# Fitting a nanobody loop to alanine--tRNA ligase

A lone phenylalanine is the only aromatic residue at this site on alanine--tRNA ligase from Acinetobacter baumannii. It sits on a helix beside an exposed strand edge, amid mostly aliphatic side chains. The binder is a 126-residue nanobody, numbered sequentially rather than by an antibody scheme. All structures and binding changes described here are computed predictions, not measurements.

Target sequence: MIVLAGVEGDKVSLLASVASQYTANLKAGDIIKHLATELGGKGGGKPDLAQGGAPLNEKFGQVMAALPAWLEQK

Starting nanobody: QVQLVESGGGLVQAGGSLRLSCAASGNIYGLNVMGWYRQTPGSQRELVATIDARDGRFAGNTNYVDSVKGRFTISGDNAKNTVYLQMSSLKPEDTAVYYCNLRQFYRRIRLEVNYWGQGTQVTVSS

Predicted structure:
Amino acid sequence: MIVLAGVEGDKVSLLASVASQYTANLKAGDIIKHLATELGGKGGGKPDLAQGGAPLNEKFGQVMAALPAWLEQK
Amino acid sequence: QVQLVESGGGLVQAGGSLRLSCAASGNIYGLNVMGWYRQTPGSQRELVATIDARDGRFAGNTNYVDSVKGRFTISGDNAKNTVYLQMSSLKPEDTAVYYCNLRQFYRRIRLEVNYWGQGTQVTVSS
Repeated sequence: MIVLAGVEGDKVSLLASVASQYTANLKAGDIIKHLATELGGKGGGKPDLAQGGAPLNEKFGQVMAALPAWLEQK
Repeated sequence: QVQLVESGGGLVQAGGSLRLSCAASGNIYGLNVMGWYRQTPGSQRELVATIDARDGRFAGNTNYVDSVKGRFTISGDNAKNTVYLQMSSLKPEDTAVYYCNLRQFYRRIRLEVNYWGQGTQVTVSS
């Protein structure tokens, strides 16, 4: 599982990838939907590859730092 | 949240020198890589130089694109949380917008966050 985020100006871009043998338990689309929703943006995709975007806001650092804990609940 | 502020750009004659600065603020944890990229209109952003860091402290491992080796030096000031790019023997082809970048890696999962500054213009006249 890989998650990439880019911050430039007032925009956030998001990408997630999950190896296909693991997608029964962890879907890239769910990761991106979660991050985009928390950041006020949009995103989604397939179980193995997803992307999204959001505006930059003050919650960005908190949302990204909380991702490991969120994944543990899944 | 992390913010990057570049400074030191400007107009200089070929053969001249400039020093770019990138001050980082915010919480910087774990393994990260700071560096400089440059871009001309119509092209992709090109790597120039990087320096490794841990918890905001620069570790001295550096990397350069071949076209700047021997002319540019990247360094860091741990007390100021600032990265410098010393540019010497400047050529017209070094003309570009120079961007500071911080790549932050999260150890518990494979998460990478890239922060970019606003860019600073370097113009080298012949």

The nanobody's CDR3 runs along the target's first strand. Binder residues Arg110, Glu112, Asn114 and framework Trp116 form backbone hydrogen bonds with target Val3, Ala5 and Val7. Between them, Ile109, Leu111, Val113 and Tyr115 cover a hydrophobic surface that includes the target helix from Phe60 to Leu71. Binder Arg45 and Arg108 form salt bridges with target Glu8 and Glu72, respectively.

Every substitution below lies in CDR3. Each mutant is built on and compared with the running best, initially the starting nanobody.

## 1. Y106F + R108F

Y106F + R108F is expected to hurt binding badly. Binder Tyr106 only grazes target Met64 and Ala65, while Arg108 pairs with Glu72. The substitutions remove a hydroxyl and a positive charge, and the mutant cannot be placed reliably on the target. Losing the salt bridge may contribute, but the starting design stays either way.

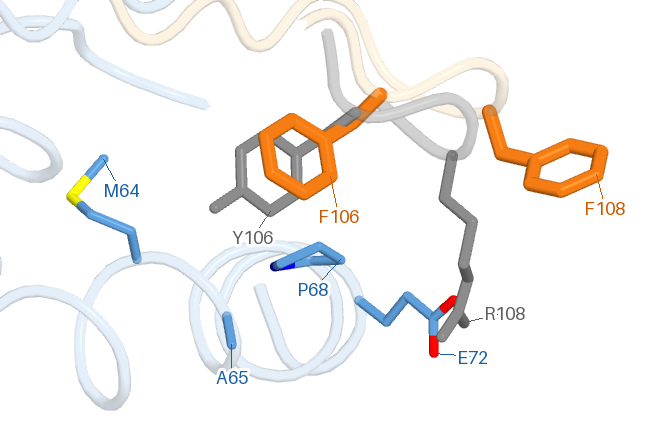
Y106F + R108F near target Met64, Ala65, Pro68 and Glu72, with old side chains gray, new ones orange and target residues blue. These views use one predicted model apiece and draw its polar contacts as dashes; a bond that most other predictions lack is treated as absent in the text.

## 2. L111V + N114K

A large loss of binding is expected from L111V + N114K. Binder Leu111 spans strand and helix, touching target Val3, Met64 and Leu67, while Asn114 bonds through its backbone to Ala5 and Val7. No dependable pose emerges. Valine may be too short to bridge the gap, though the lysine could share the blame.

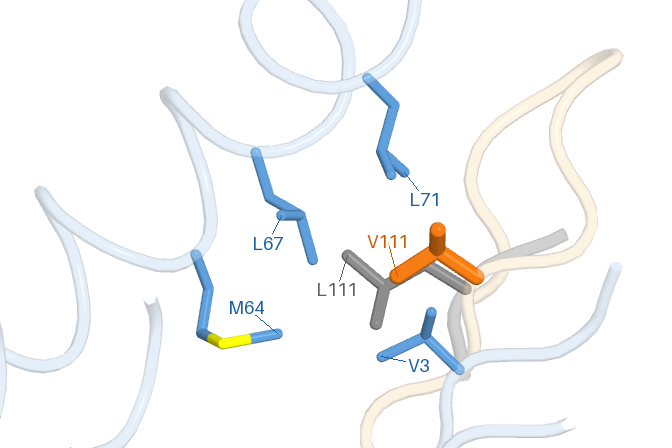
L111V with target Val3, Met64, Leu67 and Leu71.

## 3. R110V + Y115F

R110V + Y115F is also expected to hurt severely. Binder Arg110 lies against target Ile2 and bonds to the Val3 backbone, and Tyr115 rests on Val7 and Phe60. Valine and phenylalanine both look compatible with such nonpolar neighbors, yet the model finds no convincing placement. The original contacts do not explain why.

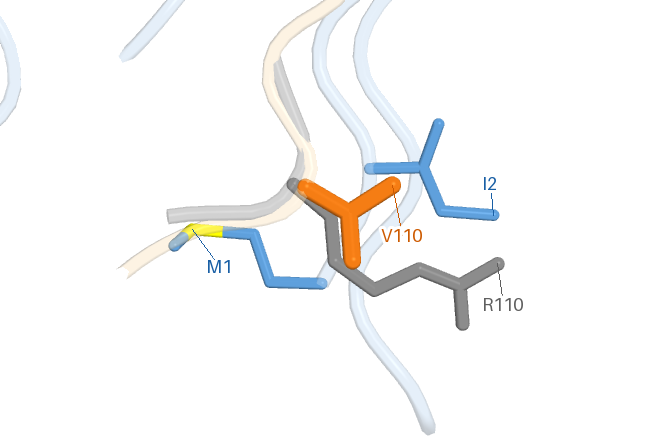
R110V beside target Met1 and Ile2.

## 4. R110M + L111W

With R110M + L111W, predicted binding falls sharply and the pose becomes uncertain. Methionine keeps the long, flexible shape that binder Arg110 lays against target Ile2, without the charge. Tryptophan is much bulkier than Leu111 and may not fit among target Val3, Met64 and Leu67. The starting design remains the running best.

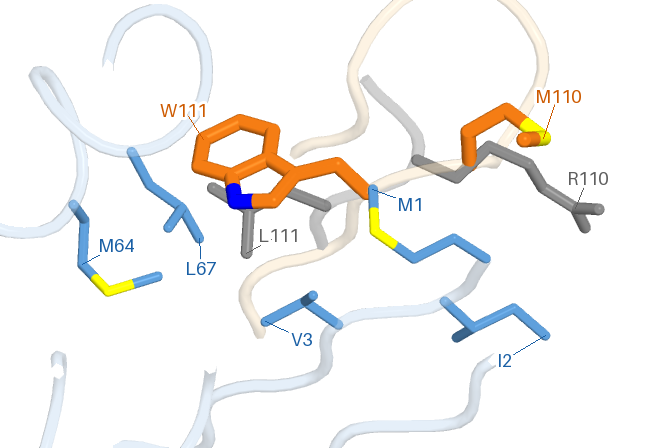
R110M + L111W among target Met1, Ile2, Val3, Met64 and Leu67.

## 5. Y106H + R110P

Y106H + R110P is expected to help. Binder His106 settles against target Pro68, replacing tyrosine's faint contact with Met64 and Ala65. Pro110 keeps the Ile2 contact and the backbone bond to Val3, and also reaches Met1. Proline cannot donate a backbone hydrogen bond, but its carbonyl can accept one, and its ring may steady the loop where it joins the strand.

Binder Ile109 loses touch with target Met1, and the salt bridge from Arg108 to Glu72 disappears, so that bridge looks dispensable. The gain belongs to the pair, and both substitutions enter the running best.

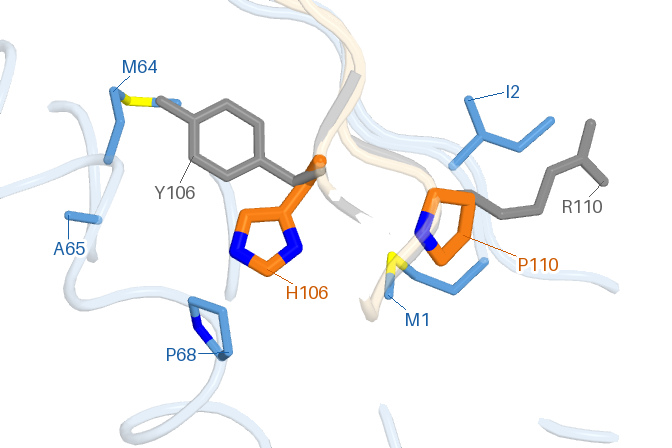
Y106H + R110P with target Met1, Ile2, Met64, Ala65 and Pro68.

## 6. P110I + Y115W

P110I + Y115W is expected to hurt considerably. Binder Ile110 retains target Ile2 and the backbone bond to Val3 but gives up Met1. Trp115 covers Val7 and Phe60, as tyrosine does. So small a change in contacts suggests that proline's rigidity may also matter, though this pair cannot settle it. Neither substitution is kept.

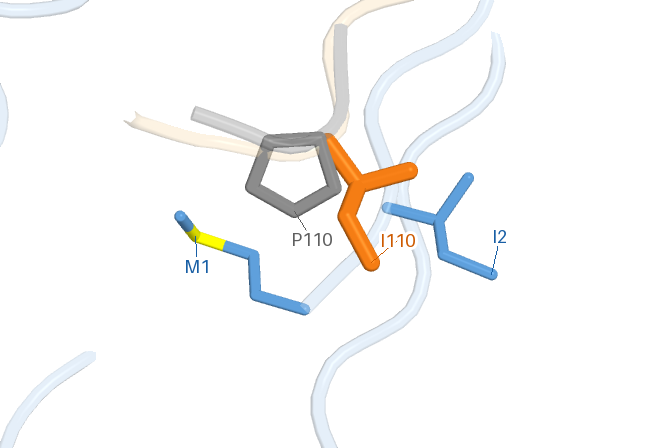
P110I next to target Met1 and Ile2.

## 7. H106T + I109Q

The prediction for H106T + I109Q is a steep drop in binding, with no trustworthy pose. Threonine removes the ring that binder His106 sets against target Pro68. Glutamine puts a polar amide where Ile109 meets Leu67, Pro68 and Leu71, a surface that probably offers it few hydrogen-bond partners.

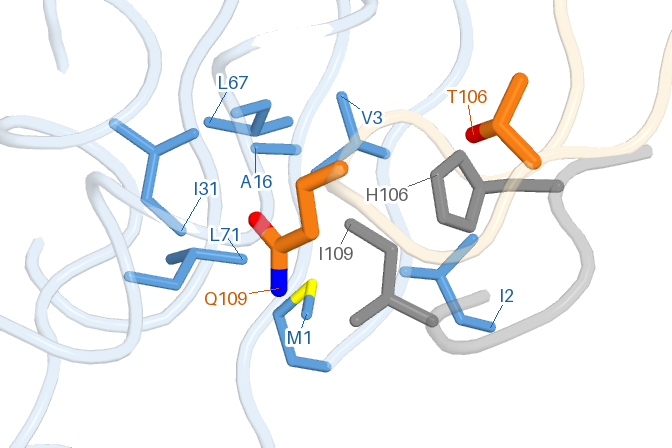
H106T + I109Q overlaid on the earlier pose, with target residues including Val3, Ile31, Leu67 and Leu71.

## 8. L111Y + E112D

L111Y + E112D is expected to hurt greatly, and its position on the target is unresolved. Tyrosine brings a rigid ring and a hydroxyl to binder Leu111's place among target Val3, Met64 and Leu67. Aspartate keeps Glu112's charge but shortens the side chain lying on Leu4. It also favors strands less, which could weaken the backbone pairing with Val3 and Ala5.

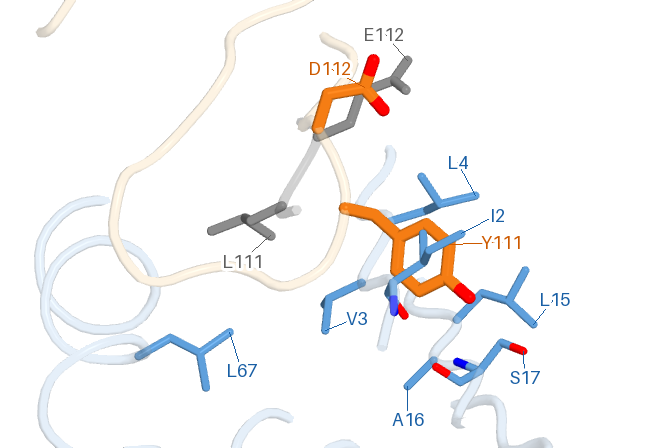
L111Y + E112D superimposed on the earlier pose, with target residues including Val3, Leu4 and Leu67.

## 9. L111I + V113W

Binding is expected to suffer heavily with L111I + V113W, which yields no credible pose. Isoleucine matches binder Leu111 in size but branches nearer the backbone, possibly altering its reach to target Met64 and Leu67. Tryptophan may overfill the space Val113 occupies against Ala5 and Phe60. Being hydrophobic does not guarantee a fit.

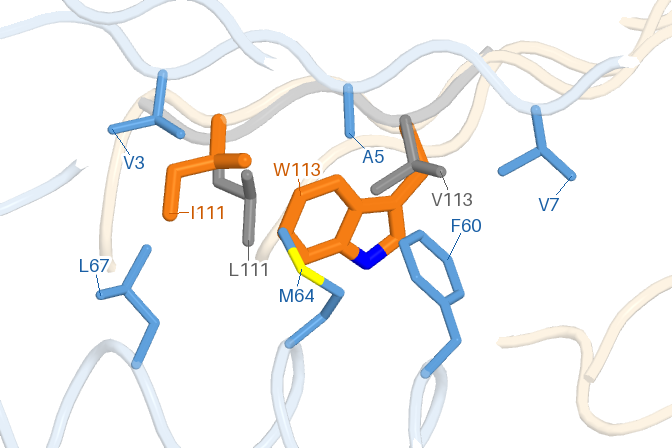
L111I + V113W laid over the earlier pose, with target Val3, Ala5, Val7, Phe60, Met64 and Leu67.

## 10. L111Y + Y115K

L111Y + Y115K is likewise expected to hurt a great deal, leaving the placement in doubt. Tyrosine again replaces the leucine that meets target Val3, Met64 and Leu67, while lysine swaps the binder's ring on Val7 and Phe60 for a charged chain. Both mutants carrying L111Y fare badly, which casts suspicion on it without isolating it.

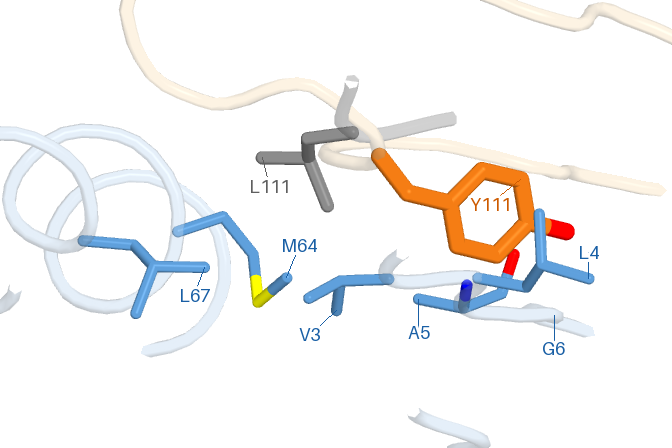
L111Y placed on the earlier pose, with target residues including Val3, Ala5, Met64 and Leu67.

## 11. V113I + Y115W

V113I + Y115W is expected to help binding. Binder Ile113 keeps target Ala5 and Phe60 and, being one carbon larger than valine, also reaches Met64. Trp115 offers a broader ring to Val7 and Phe60. Together they plausibly fill the space around the phenylalanine more completely, and both join the running best.

Y115W also appears in mutant 6. Its presence in an improved design points toward P110I as the likelier problem there.

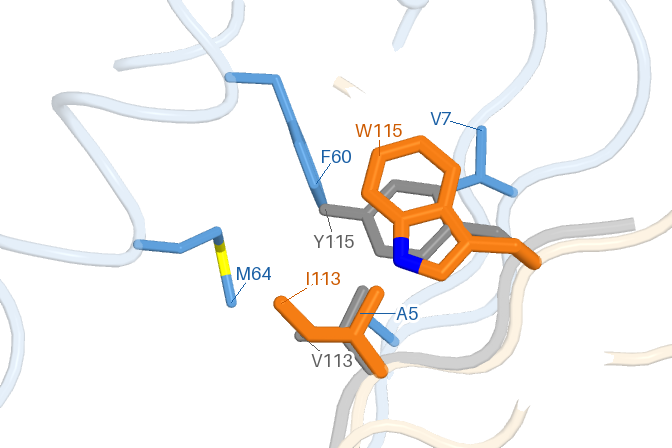
V113I + Y115W against target Ala5, Val7, Phe60 and Met64.

## 12. R108G + I109V

For R108G + I109V, the expected harm is large. By now binder Arg108 only brushes target Pro68, and glycine makes no lasting contact. Ile109 rests on Leu67 and Pro68 in the running best, whereas valine touches Pro68 and Leu71. Losing Leu67 may be costly, and glycine may loosen the loop.

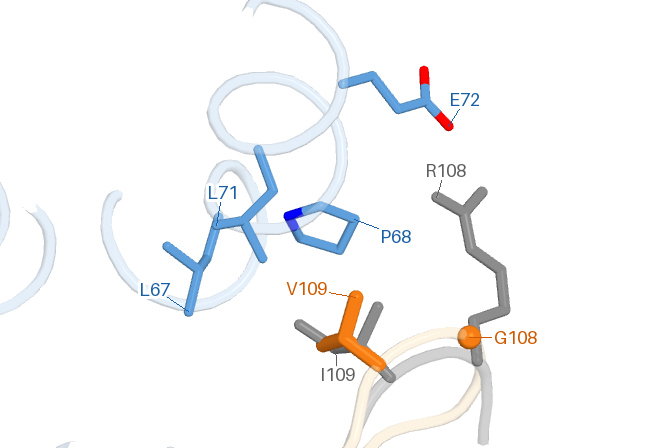
R108G + I109V near target Leu67, Pro68, Leu71 and Glu72.

## 13. I109V + E112Y

I109V + E112Y is expected to hurt, though less drastically. Binder Tyr112 preserves the backbone bonds to target Val3 and Ala5 and the contact with Leu4, and adds Ile2. Val109 keeps only Pro68. Both I109V mutants lose contact with Leu67, suggesting that isoleucine's extra reach matters. The running best is unchanged.

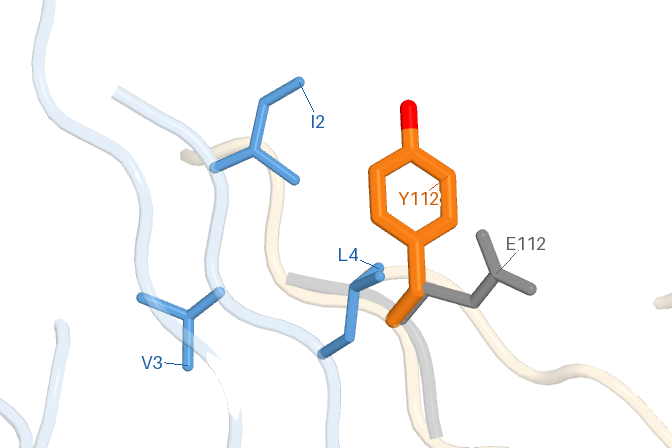
E112Y alongside target Ile2, Val3 and Leu4.

## 14. L111V + I113L

A major setback in binding is expected for L111V + I113L. Binder Val111 holds target Val3 but no longer reaches Met64 or Leu67. Leu113 keeps Phe60 and Met64 but loses Ala5, and Ile109 slips off Leu67. Each substituted residue now touches only the strand or only the helix, which probably weakens the hydrophobic core of the interface.

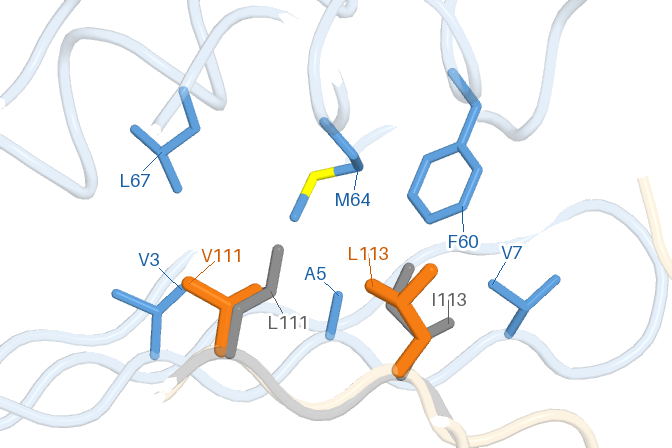
L111V + I113L with target Val3, Ala5, Val7, Phe60, Met64 and Leu67.

## 15. R108F + I113R

R108F + I113R is expected to hurt substantially, and no reliable complex is predicted. Binder Arg108 has little direct contact to lose, merely skimming target Pro68. The likelier difficulty is the long, charged arginine replacing Ile113 among nonpolar Ala5, Phe60 and Met64, although R108F is also part of poorly faring mutant 1.

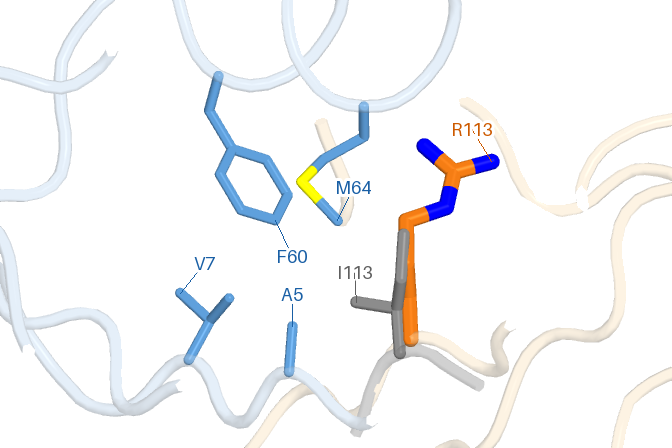
I113R mapped onto the earlier pose, with target Ala5, Val7, Phe60 and Met64.

## 16. L111M + N114E

L111M + N114E is expected to leave binding about the same. Binder Met111 reaches target Val3, Met64 and Leu67 as leucine does, presumably because it is similar in size and flexible. Glu114 keeps the backbone bonds to Ala5 and Val7, which need no particular side chain. Ile109 loses Leu67 and Ile113 loses Ala5, so neither contact alone seems decisive. Without a gain, the running best stays.

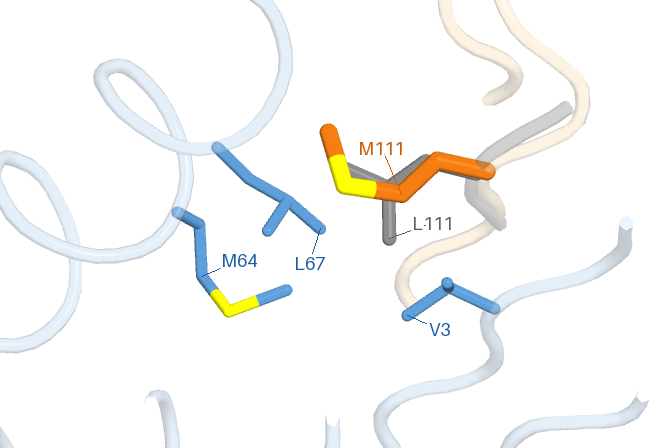
L111M among target Val3, Met64 and Leu67.

## 17. E112I + I113A

E112I + I113A is expected to hurt markedly, with no well-defined pose. Isoleucine could in principle keep binder Glu112's backbone pairing and its contact with target Leu4. Alanine, however, strips away most of the side chain that Ile113 sets against Ala5, Phe60 and Met64, and may leave a cavity. The pair is not carried forward.

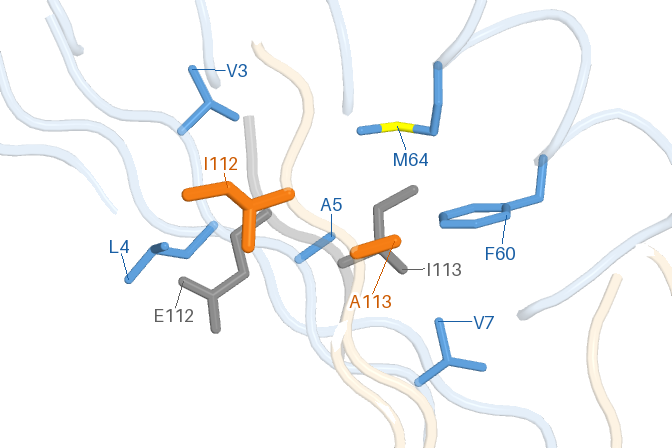
E112I + I113A overlaid on the earlier pose, with target Val3, Leu4, Ala5, Val7, Phe60 and Met64.

## The resulting design

The best design overall is mutant 11, carrying Y106H + R110P + V113I + Y115W. It is predicted to bind far better than the starting nanobody, with moderate confidence in the interface.

Final nanobody: QVQLVESGGGLVQAGGSLRLSCAASGNIYGLNVMGWYRQTPGSQRELVATIDARDGRFAGNTNYVDSVKGRFTISGDNAKNTVYLQMSSLKPEDTAVYYCNLRQFHRRIPLEINWWGQGTQVTVSS

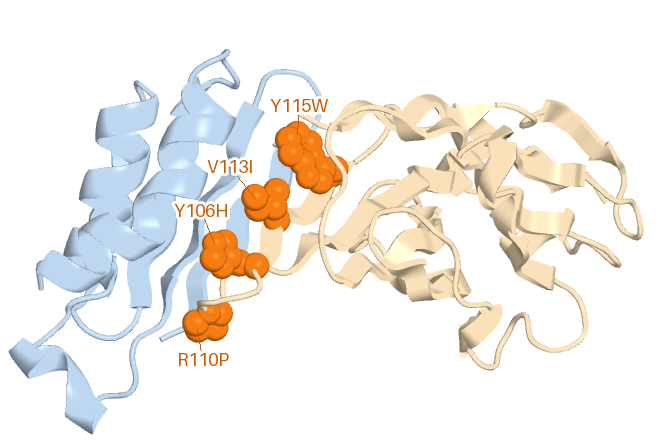
The final complex, with the target pale blue, the binder pale orange and side chains that differ from the start as orange spheres.

## What this target wants

The predictions favor a binder that pairs its backbone with target Val3, Ala5 and Val7, here through positions 110, 112, 114 and 116. The bonds at 112 and 114 can survive a change of side chain. At the margins, framework Arg45 pairs with target Glu8, while Gln1 touches Leu56 and bonds to the Asn57 backbone.

The intervening side chains should be hydrophobic and closely fitted. The favored set is isoleucine at 109 against target Leu67 and Pro68, leucine or perhaps methionine at 111 spanning Val3, Met64 and Leu67, isoleucine at 113 among Ala5, Phe60 and Met64, and tryptophan at 115 over Val7 and Phe60. Proline at 110 beside Met1 and Ile2 is favored together with histidine at 106 on Pro68.

Since every mutant changes a pair of residues, individual preferences remain inferences. With that caution, the predictions argue against shortening 109, 111 or 113, forcing aromatic rings into 111 or 113, replacing Pro110, or putting polar or charged groups on the hydrophobic surface running from target Phe60 to Leu71.